# Side-chain swaps in a minibinder against a bacterial DUF86 domain-containing protein

The target is a bacterial DUF86 domain-containing protein.

Target sequence: MKPNMPLDKDKYLNLTDDEVESIDQFLFRFSKLQDAIGEKLFKTILLYLEEKIENKPFIDILNKLEKLELLNDVVAWKELREDRNNLAHNYDDEPEETSEVINKLYSKKDLLISIYQQIKSYYLAKTKN

Starting binder sequence: ESVAERLMRLFVYDPGITLETLRRIREMSREERREFYRRLMRRLVEEDPEFRREFRYFFGFEDFDDFDEDYFDDDFYNNLAERFILRYILRRLQ

A model of the two together, with the target as the first chain:
């Protein structure tokens, strides 16, 4: 059962087991999609465009995608990754902070999906011709 | 020969002692518990087809090529897997 969003401290502390399970599933799948985009999709589309990415820092990959208009906001991407990593250390210890980060990730679900679809659509348009 | 390694053998190969195993898990430090669940996850994926199917479905690993045990060197993924494993175990005890 999906919880009612947004969470606050009280809702977080009173989450049912099914709601916690739903949040855990979301967080895992969100991070997994983020990793697939960052580790595979970003690099693959740049290789398809014959860009040199060997031994480049990941920030250089992000900046190149932004210049090519394949990624609209490098800062927003990095922020989501940093927030997700902060959950790994203190997920259960700080209910208010944890609630705020979970809310932020939930609010950015559509953004993450749109990043994937923007690059996918670009690739499909190029290969149809 | 850590306590975690001994409990892992008991849990996987002698399920009749699972309640005692759960009590010993509560006595572990946080770091010992993380390592215990990481190793338990690896064994469950290899040796328990029901766990493997439920885990893959729940976390969206839809084929074998997509699954990578190295995910669980990352604390974020490992913490979520720990909770999933515990829920799986507790359901089997009841």
């Amino acid at each position: 059962m999906k919880p009612n969003m947004p969470l606050d401290k009280d809702k977080y502390l009173n989450l049912t087991d099914d709601e916690v399970e739903s949040i855990d599933q979301f967080l895992f799948r969100f991070s997994k999609l983020q990793d697939a985009i960052g580790e595979k999709l970003f690099k693959t589309i740049l290789l398809y465009l014959e860009e040199k990415i060997e031994n480049k820092p990941f920030i250089d990959i992000l900046n190149k995608l932004e210049k090519l208009e394949l990624l609209n906001d490098v800062v927003a991407w990095k922020e989501l990754r940093e927030d997700r990593n902060n959950l790994a250390h203190n997920y259960d210890d700080e209910p208010e902070e944890t609630s705020e980060v979970i809310n932020k990730l939930y609010s950015k679900k559509d953004l993450l999906i749109s990043i994937y679809q923007q690059i996918k659509s670009y690739y499909l348009a190029k290969t149809k011709n | 020969e850590s306590v975690a390694e001994r409990l892992m053998r008991l849990f996987v190969y002698d399920p009749g002692i699972t309640l005692e195993t759960l009590r010993r898990i509560r006595e572990m430090s946080r770091e010992e518990r993380r390592e215990f669940y990481r190793r338990l996850m690896r064994r469950l994926v290899e040796e328990d087809p029901e766990f493997r199917r439920e885990f893959r479905y729940f976390f969206g690993f839809e084929d074998f090529d997509d699954f990578d045990e190295d995910y669980f060197d990352d604390d974020f993924y490992n913490n979520l897997a720990e909770r999933f494993i515990l829920r799986y175990i507790l359901r089997r005890l009841q």

All structures and outcomes here are computed predictions rather than measurements, and real binding may differ.

## Asp70 to Lys

Under Asp70 to Lys, predicted binding is essentially unaffected. The binder's Asp70 has no stable partner, while Lys forms a salt bridge with target Glu39. Exposed ion pairs compete with water, which may explain the lack of benefit. The starting design remains the incumbent, the best so far.

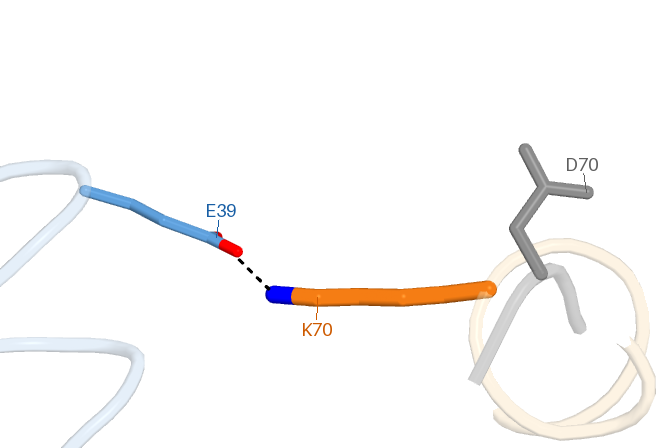
Asp70 to Lys beside target Glu39, with the old side chain gray, the new one orange and target residues blue. Each close-up shows one of several predicted models, with close polar atoms joined by dashes; the description keeps to bonds found in a majority of the models.

## Phe59 to Trp and Gly60 to Tyr

Modelled binding after Phe59 to Trp and Gly60 to Tyr is greatly reduced. In the incumbent, Phe59 rests against target Phe28, and the Gly60 backbone hydrogen-bonds to target Lys32. The variant cannot be placed reliably on the target. Added bulk may crowd this helix end and loop, but either swap could be responsible. Both are dropped.

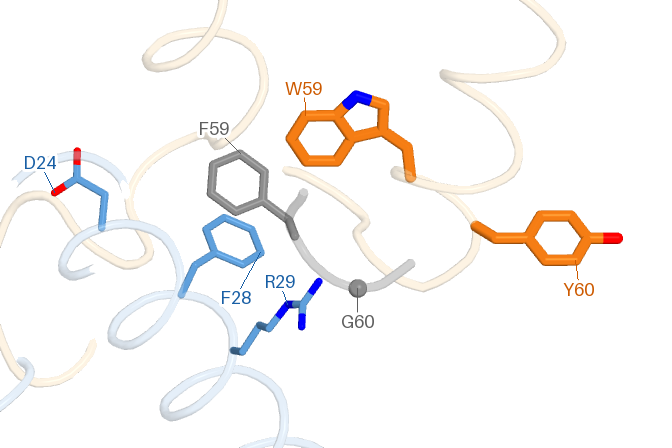
Phe59 to Trp and Gly60 to Tyr, overlaid on the earlier pose near target Asp24, Phe28 and Arg29.

## Arg39 to Glu and Glu54 to Arg

The variant with Arg39 to Glu and Glu54 to Arg is predicted to bind more strongly than the incumbent. Binder position 39 has no steady contact either way, and the new Arg54 only grazes target Glu21. Elsewhere, binder Arg91 gains a salt bridge to target Asp18, while binder Arg83 loses one to target Asp92. A positive charge near Glu21 plausibly helps, though neither swap is tested alone. This design becomes the incumbent.

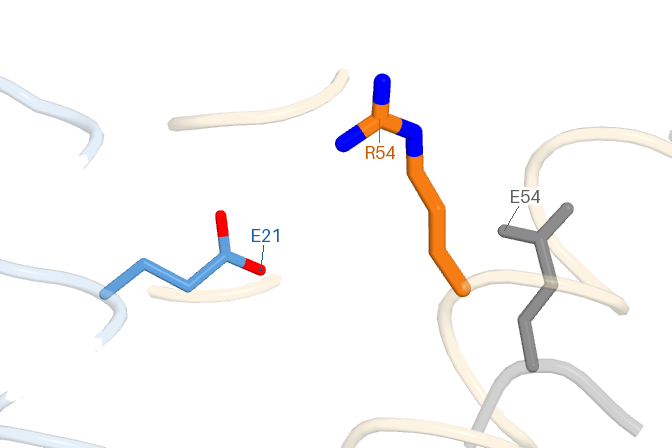
Glu54 to Arg beside target Glu21.

## Phe59 to Tyr and Arg83 to Trp

Introducing Phe59 to Tyr and Arg83 to Trp sharply lowers predicted affinity. Previously, Phe59 contacts target Phe28, while Arg83 pairs with target Asp24 and lies against target Tyr91. No dependable binding pose emerges for the variant. Trp cannot replace a salt bridge, but the added hydroxyl at 59 may also matter. The incumbent stands.

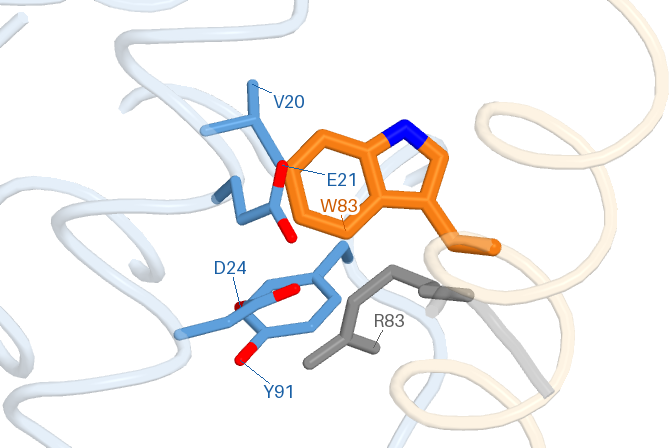
Arg83 to Trp, overlaid on the earlier pose near target Val20, Glu21, Asp24 and Tyr91.

## Pro15 to Asp and Phe76 to Leu

Under Pro15 to Asp and Phe76 to Leu, predicted binding is better. Binder position 15 lies in a loop with no lasting target contact. Phe76 touches target Leu27, Ser31, Arg84 and Leu87; Leu keeps the last two and adds Ala88. Binder Leu80 now reaches target Leu27, and binder Arg83 regains target Asp92. The smaller side chain may let this helix settle better, although the credit belongs to the pair. Both swaps are carried forward.

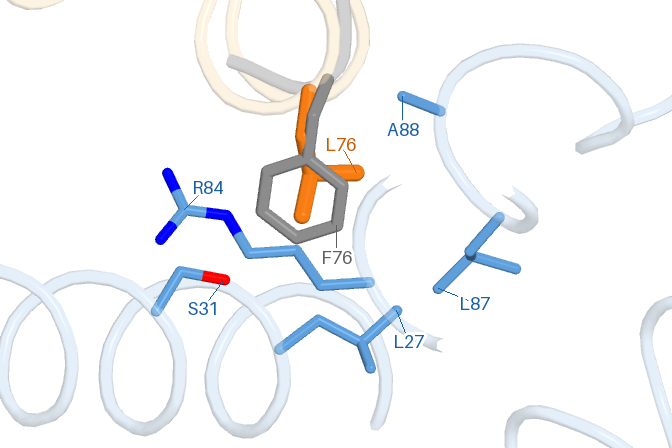
Phe76 to Leu among target Leu27, Ser31, Arg84, Leu87 and Ala88.

## Leu80 to Ile

Predicted binding after Leu80 to Ile is much reduced. Both side chains touch target Asp24, Leu27 and Phe28, and the loss of binder Phe67's contact with Phe28 hardly explains so large a drop. Ile branches next to the backbone, which may suit this helical position poorly. Leu80 stays.

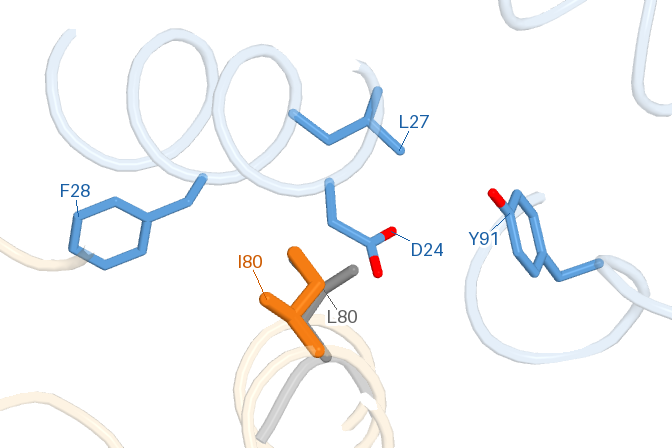
Leu80 to Ile near target Asp24, Leu27, Phe28 and Tyr91.

## Phe61 to Val and Arg83 to Glu

The variant with Phe61 to Val and Arg83 to Glu is expected to bind far less strongly than the incumbent. Phe61 normally lies against target Phe28 and Lys32, and Arg83 bridges target Asp24 and Asp92. The variant's position on the target is uncertain. Val offers less packing surface and Glu would face like charges, so either could hurt. Neither is kept.

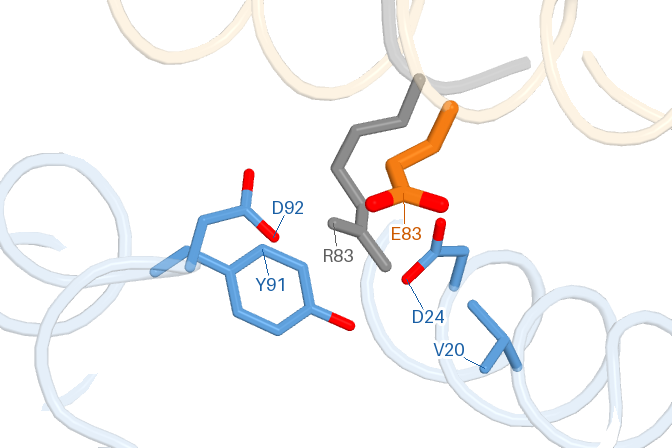
Arg83 to Glu, overlaid on the earlier pose near target Val20, Asp24, Tyr91 and Asp92.

## Arg83 to Gly

Introducing Arg83 to Gly greatly lowers modelled affinity. Arg forms salt bridges with target Asp24 and Asp92, and both hydrogen-bonds to and leans on target Tyr91. Gly retains none of this and can also loosen a helix. This lone swap suggests that the site needs a long, positive side chain, consistent with the Trp and Glu designs. Arg83 stays.

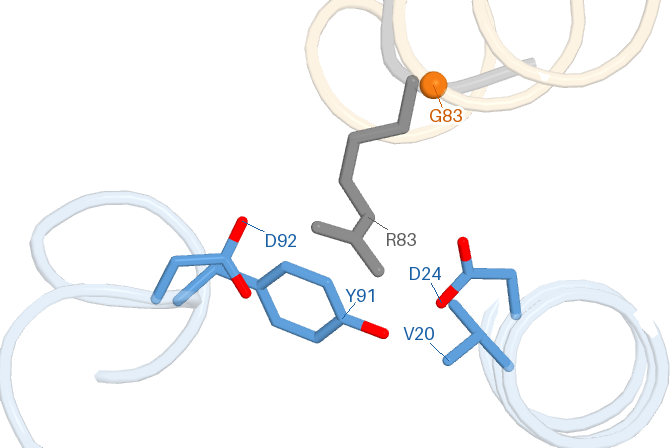
Arg83 to Gly near target Val20, Asp24, Tyr91 and Asp92.

## Leu80 to Gln

Under Leu80 to Gln, predicted binding is worse. Gln hydrogen-bonds to target Asp24 but gives up Leu's contacts with target Leu27 and Phe28, apparently a poor trade. Yet the nonpolar Ile fares worse still, so shape probably matters as well as hydrophobicity. The incumbent holds.

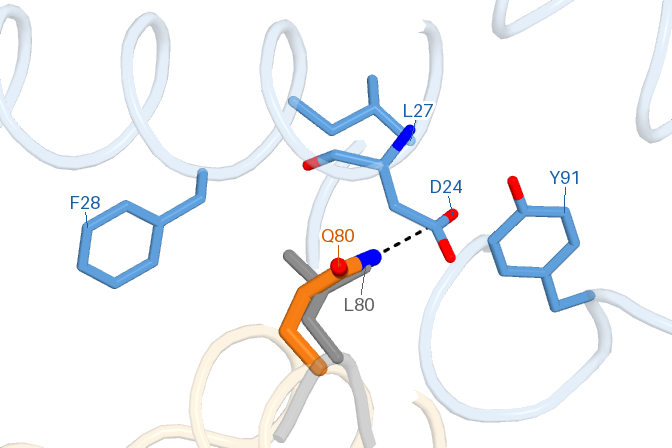
Leu80 to Gln near target Asp24, Leu27, Phe28 and Tyr91.

## Leu76 to Val

Computed binding after Leu76 to Val is about the same. Val keeps target Ala88 and exchanges target Arg84 and Leu87 for Asn85. Binder Asp74 also loses its salt bridge to Arg84, at no evident net cost. Position 76 seems more forgiving than position 80, but without a gain the incumbent keeps Leu.

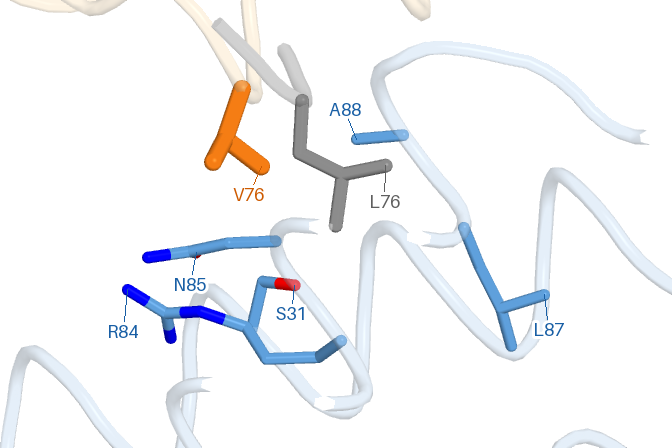
Leu76 to Val among target Ser31, Arg84, Asn85, Leu87 and Ala88.

## Phe58 to Ile

The Phe58 to Ile variant is predicted to bind far less strongly than the incumbent. Phe spreads across target Glu21, Asp24 and Gln25, and its backbone hydrogen-bonds to Gln25. Ile loses both interactions with Gln25, and a new salt bridge from binder Arg54 to Glu21 does not compensate. A flat ring probably covers this stretch of target helix better. Phe58 stays.

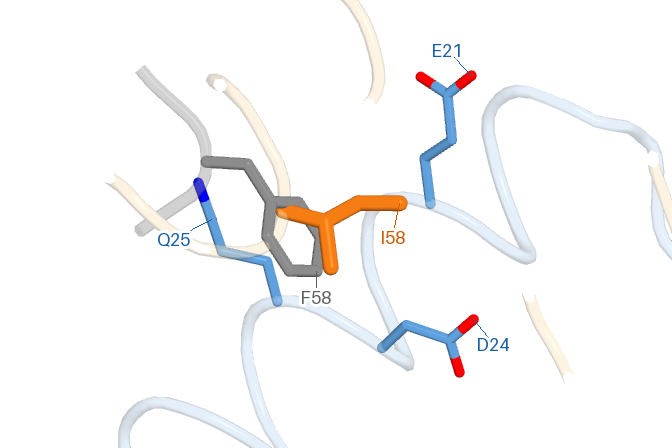
Phe58 to Ile against target Glu21, Asp24 and Gln25.

## Arg87 to Gln

Introducing Arg87 to Gln sharply lowers expected affinity. Arg runs along target Asp17, Val20 and Glu21 and forms a salt bridge with target Asp24. The shorter, neutral Gln merely brushes Asp17 and Val20. This acidic patch appears to need both reach and positive charge, and the swap is dropped.

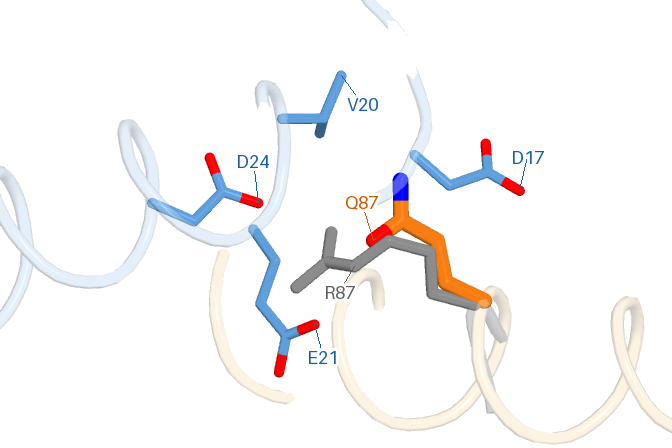
Arg87 to Gln near target Asp17, Val20, Glu21 and Asp24.

## Tyr57 to Leu and Tyr77 to Asp

Under Tyr57 to Leu and Tyr77 to Asp, modelled binding is worse. Leu57 preserves the backbone hydrogen bond to target Gln25. Tyr77 contacts target Phe28 and hydrogen-bonds to target Asp35 and the backbone of Ser31 and Lys32. Asp77 still touches Phe28, bonds to Ser31 and pairs with Lys32, but puts a like charge beside Asp35. Binder Phe61 and Phe67 also leave Phe28. Repulsion and lost packing are plausible causes, though the swaps are not separated. Both are discarded.

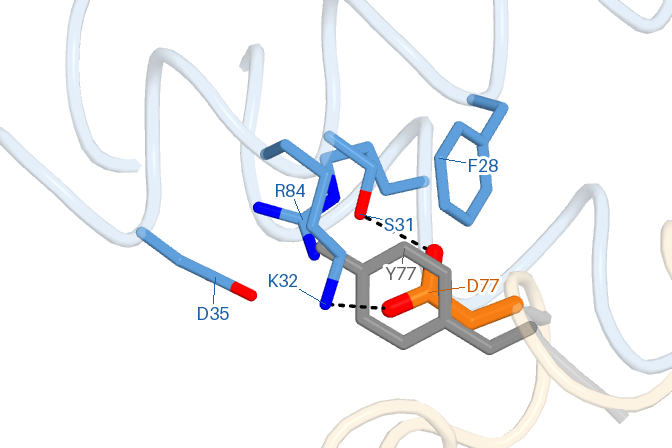
Tyr77 to Asp among target Phe28, Ser31, Lys32, Asp35 and Arg84.

## Tyr57 to Trp and Phe84 to Ser

Predicted binding after Tyr57 to Trp and Phe84 to Ser is reduced. Trp57 keeps Tyr's backbone bond to target Gln25, adds one to target Arg29, and lies against Gln25 and target Glu21. Binder position 84 only skims Glu21 either way. Meanwhile, binder Phe61 and Tyr71 lose target Phe28, while binder Phe58 gains it. Either swap could be shifting this aromatic cluster, and the incumbent stands.

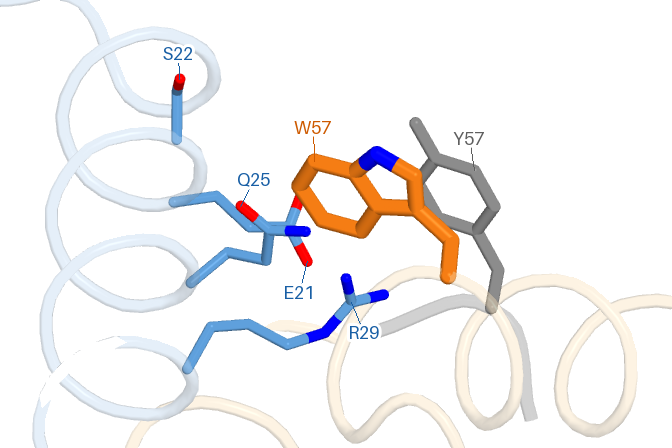
Tyr57 to Trp near target Glu21, Ser22, Gln25 and Arg29.

## Ile25 to Val

The Ile25 to Val variant is predicted to bind more strongly than the incumbent. Neither side chain, on the binder's second helix, makes steady contact with the target. The only new contact is between binder Phe84 and target Glu21. A small adjustment within the binder is possible, but the contacts do not really explain the gain. This design becomes the incumbent.

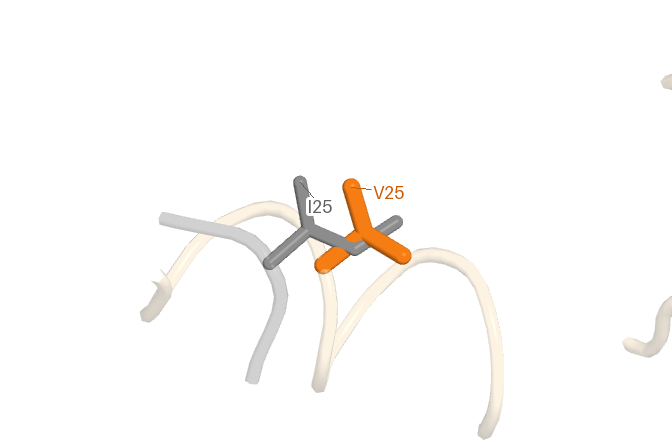
Ile25 to Val, with no target residue close enough to draw.

## Asp74 to Met and Asp75 to Lys

Introducing Asp74 to Met and Asp75 to Lys greatly lowers predicted affinity. Met74 loses Asp's salt bridge with target Arg84, and binder position 75 remains at the fringe of target Ala88 and His89. That bridge also disappears harmlessly in the Val76 design, so its loss may not be the whole story. Asp often stabilizes the start of a helix, and these swaps could disturb the one carrying binder Leu76 and Tyr77. Both are dropped.

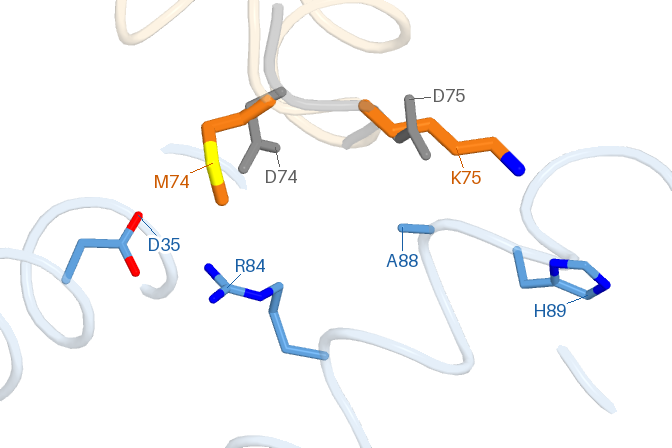
Asp74 to Met and Asp75 to Lys near target Asp35, Arg84, Ala88 and His89.

## Leu76 to Tyr and Leu80 to Phe

Under Leu76 to Tyr and Leu80 to Phe, computed binding is worse. Tyr76 gains a hydrogen bond to target Ser31 but loses target Leu87, while Phe80 touches the same target residues as Leu. Binder Phe61 comes away from target Phe28 and Lys32. Together, the larger rings may displace their neighbors. The incumbent keeps both leucines.

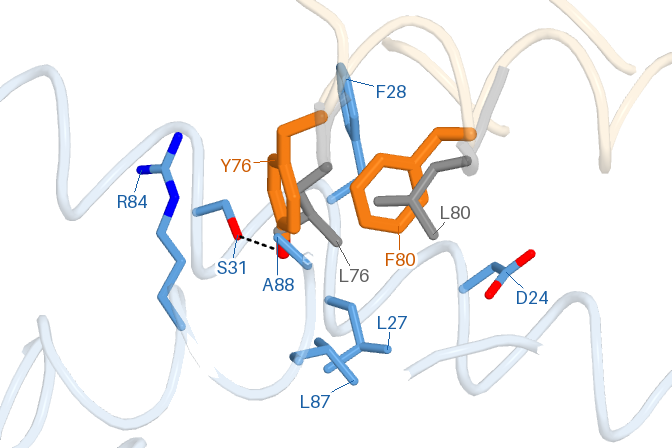
Leu76 to Tyr and Leu80 to Phe among target Asp24, Leu27, Phe28, Ser31, Arg84, Leu87 and Ala88.

## Phe59 to Leu

Modelled binding after Phe59 to Leu is reduced. Leu still touches target Phe28 and adds a backbone bond to target Lys32. However, binder Phe61 loses Phe28, and binder Tyr57 and Phe58 lose their backbone bonds to target Gln25. Phe's particular shape may hold this segment in place, which also fits the paired Trp and Tyr designs. Phe59 stays.

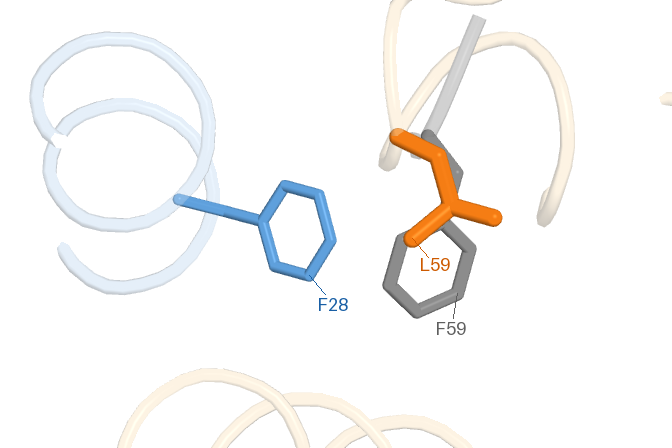
Phe59 to Leu against target Phe28.

## Asp70 to Lys

On the current background, the Asp70 to Lys variant is expected to bind about as strongly as the incumbent. This time Lys forms no bridge to target Glu39 and, like Asp, has no steady partner. The position appears peripheral, and the incumbent is unchanged.

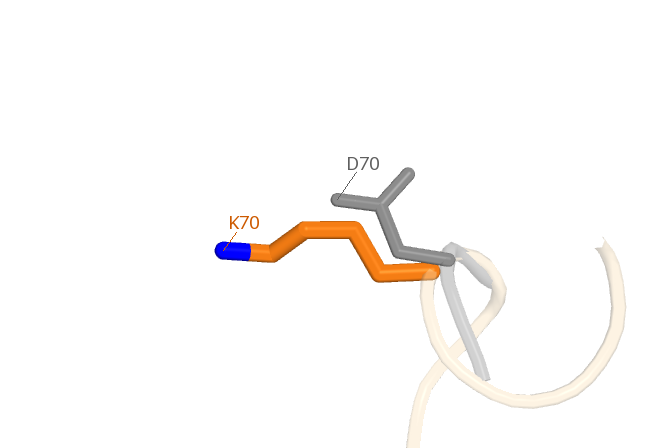
Asp70 to Lys, with no target residue near enough to show.

## What this target wants from a binder

The best design overall carries Pro15 to Asp, Ile25 to Val, Arg39 to Glu, Glu54 to Arg and Phe76 to Leu. It has a confidently modelled interface and is predicted to bind far better than the start.

Final binder sequence: ESVAERLMRLFVYDDGITLETLRRVREMSREERREFYRELMRRLVEEDPEFRRRFRYFFGFEDFDDFDEDYFDDDLYNNLAERFILRYILRRLQ

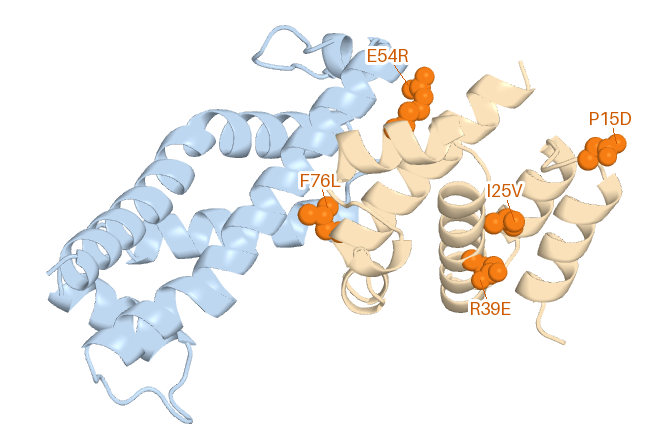
The final complex, with the target pale blue, the binder pale orange and side chains that differ from the start as orange spheres.

The predictions favor nonpolar packing around target Phe28, supplied by binder Phe59, Phe61, Phe67, Tyr71, Tyr77 and Leu80. Position 80 prefers Leu, position 59 prefers Phe, and Tyr77 adds hydrogen bonds around target Ser31 and Asp35. Nearby, binder position 58 favors an aromatic ring over target Glu21, Asp24 and Gln25, while position 76 accepts Leu or Val beside target Ala88.

They also favor long, positive side chains facing the target's acidic residues: binder Arg83 toward Asp24 and Asp92, and binder Arg87 toward Glu21 and Asp24. Binder Arg91 reaches target Asp18 as well, though its role is untested.

The predictions argue against removing Arg83 or Arg87 and against Ile at binder position 58 or 80. Paired swaps also caution against replacing binder Asp74 and Asp75 together, adding bulk at both 59 and 60 or both 76 and 80, and placing an acid beside target Asp35.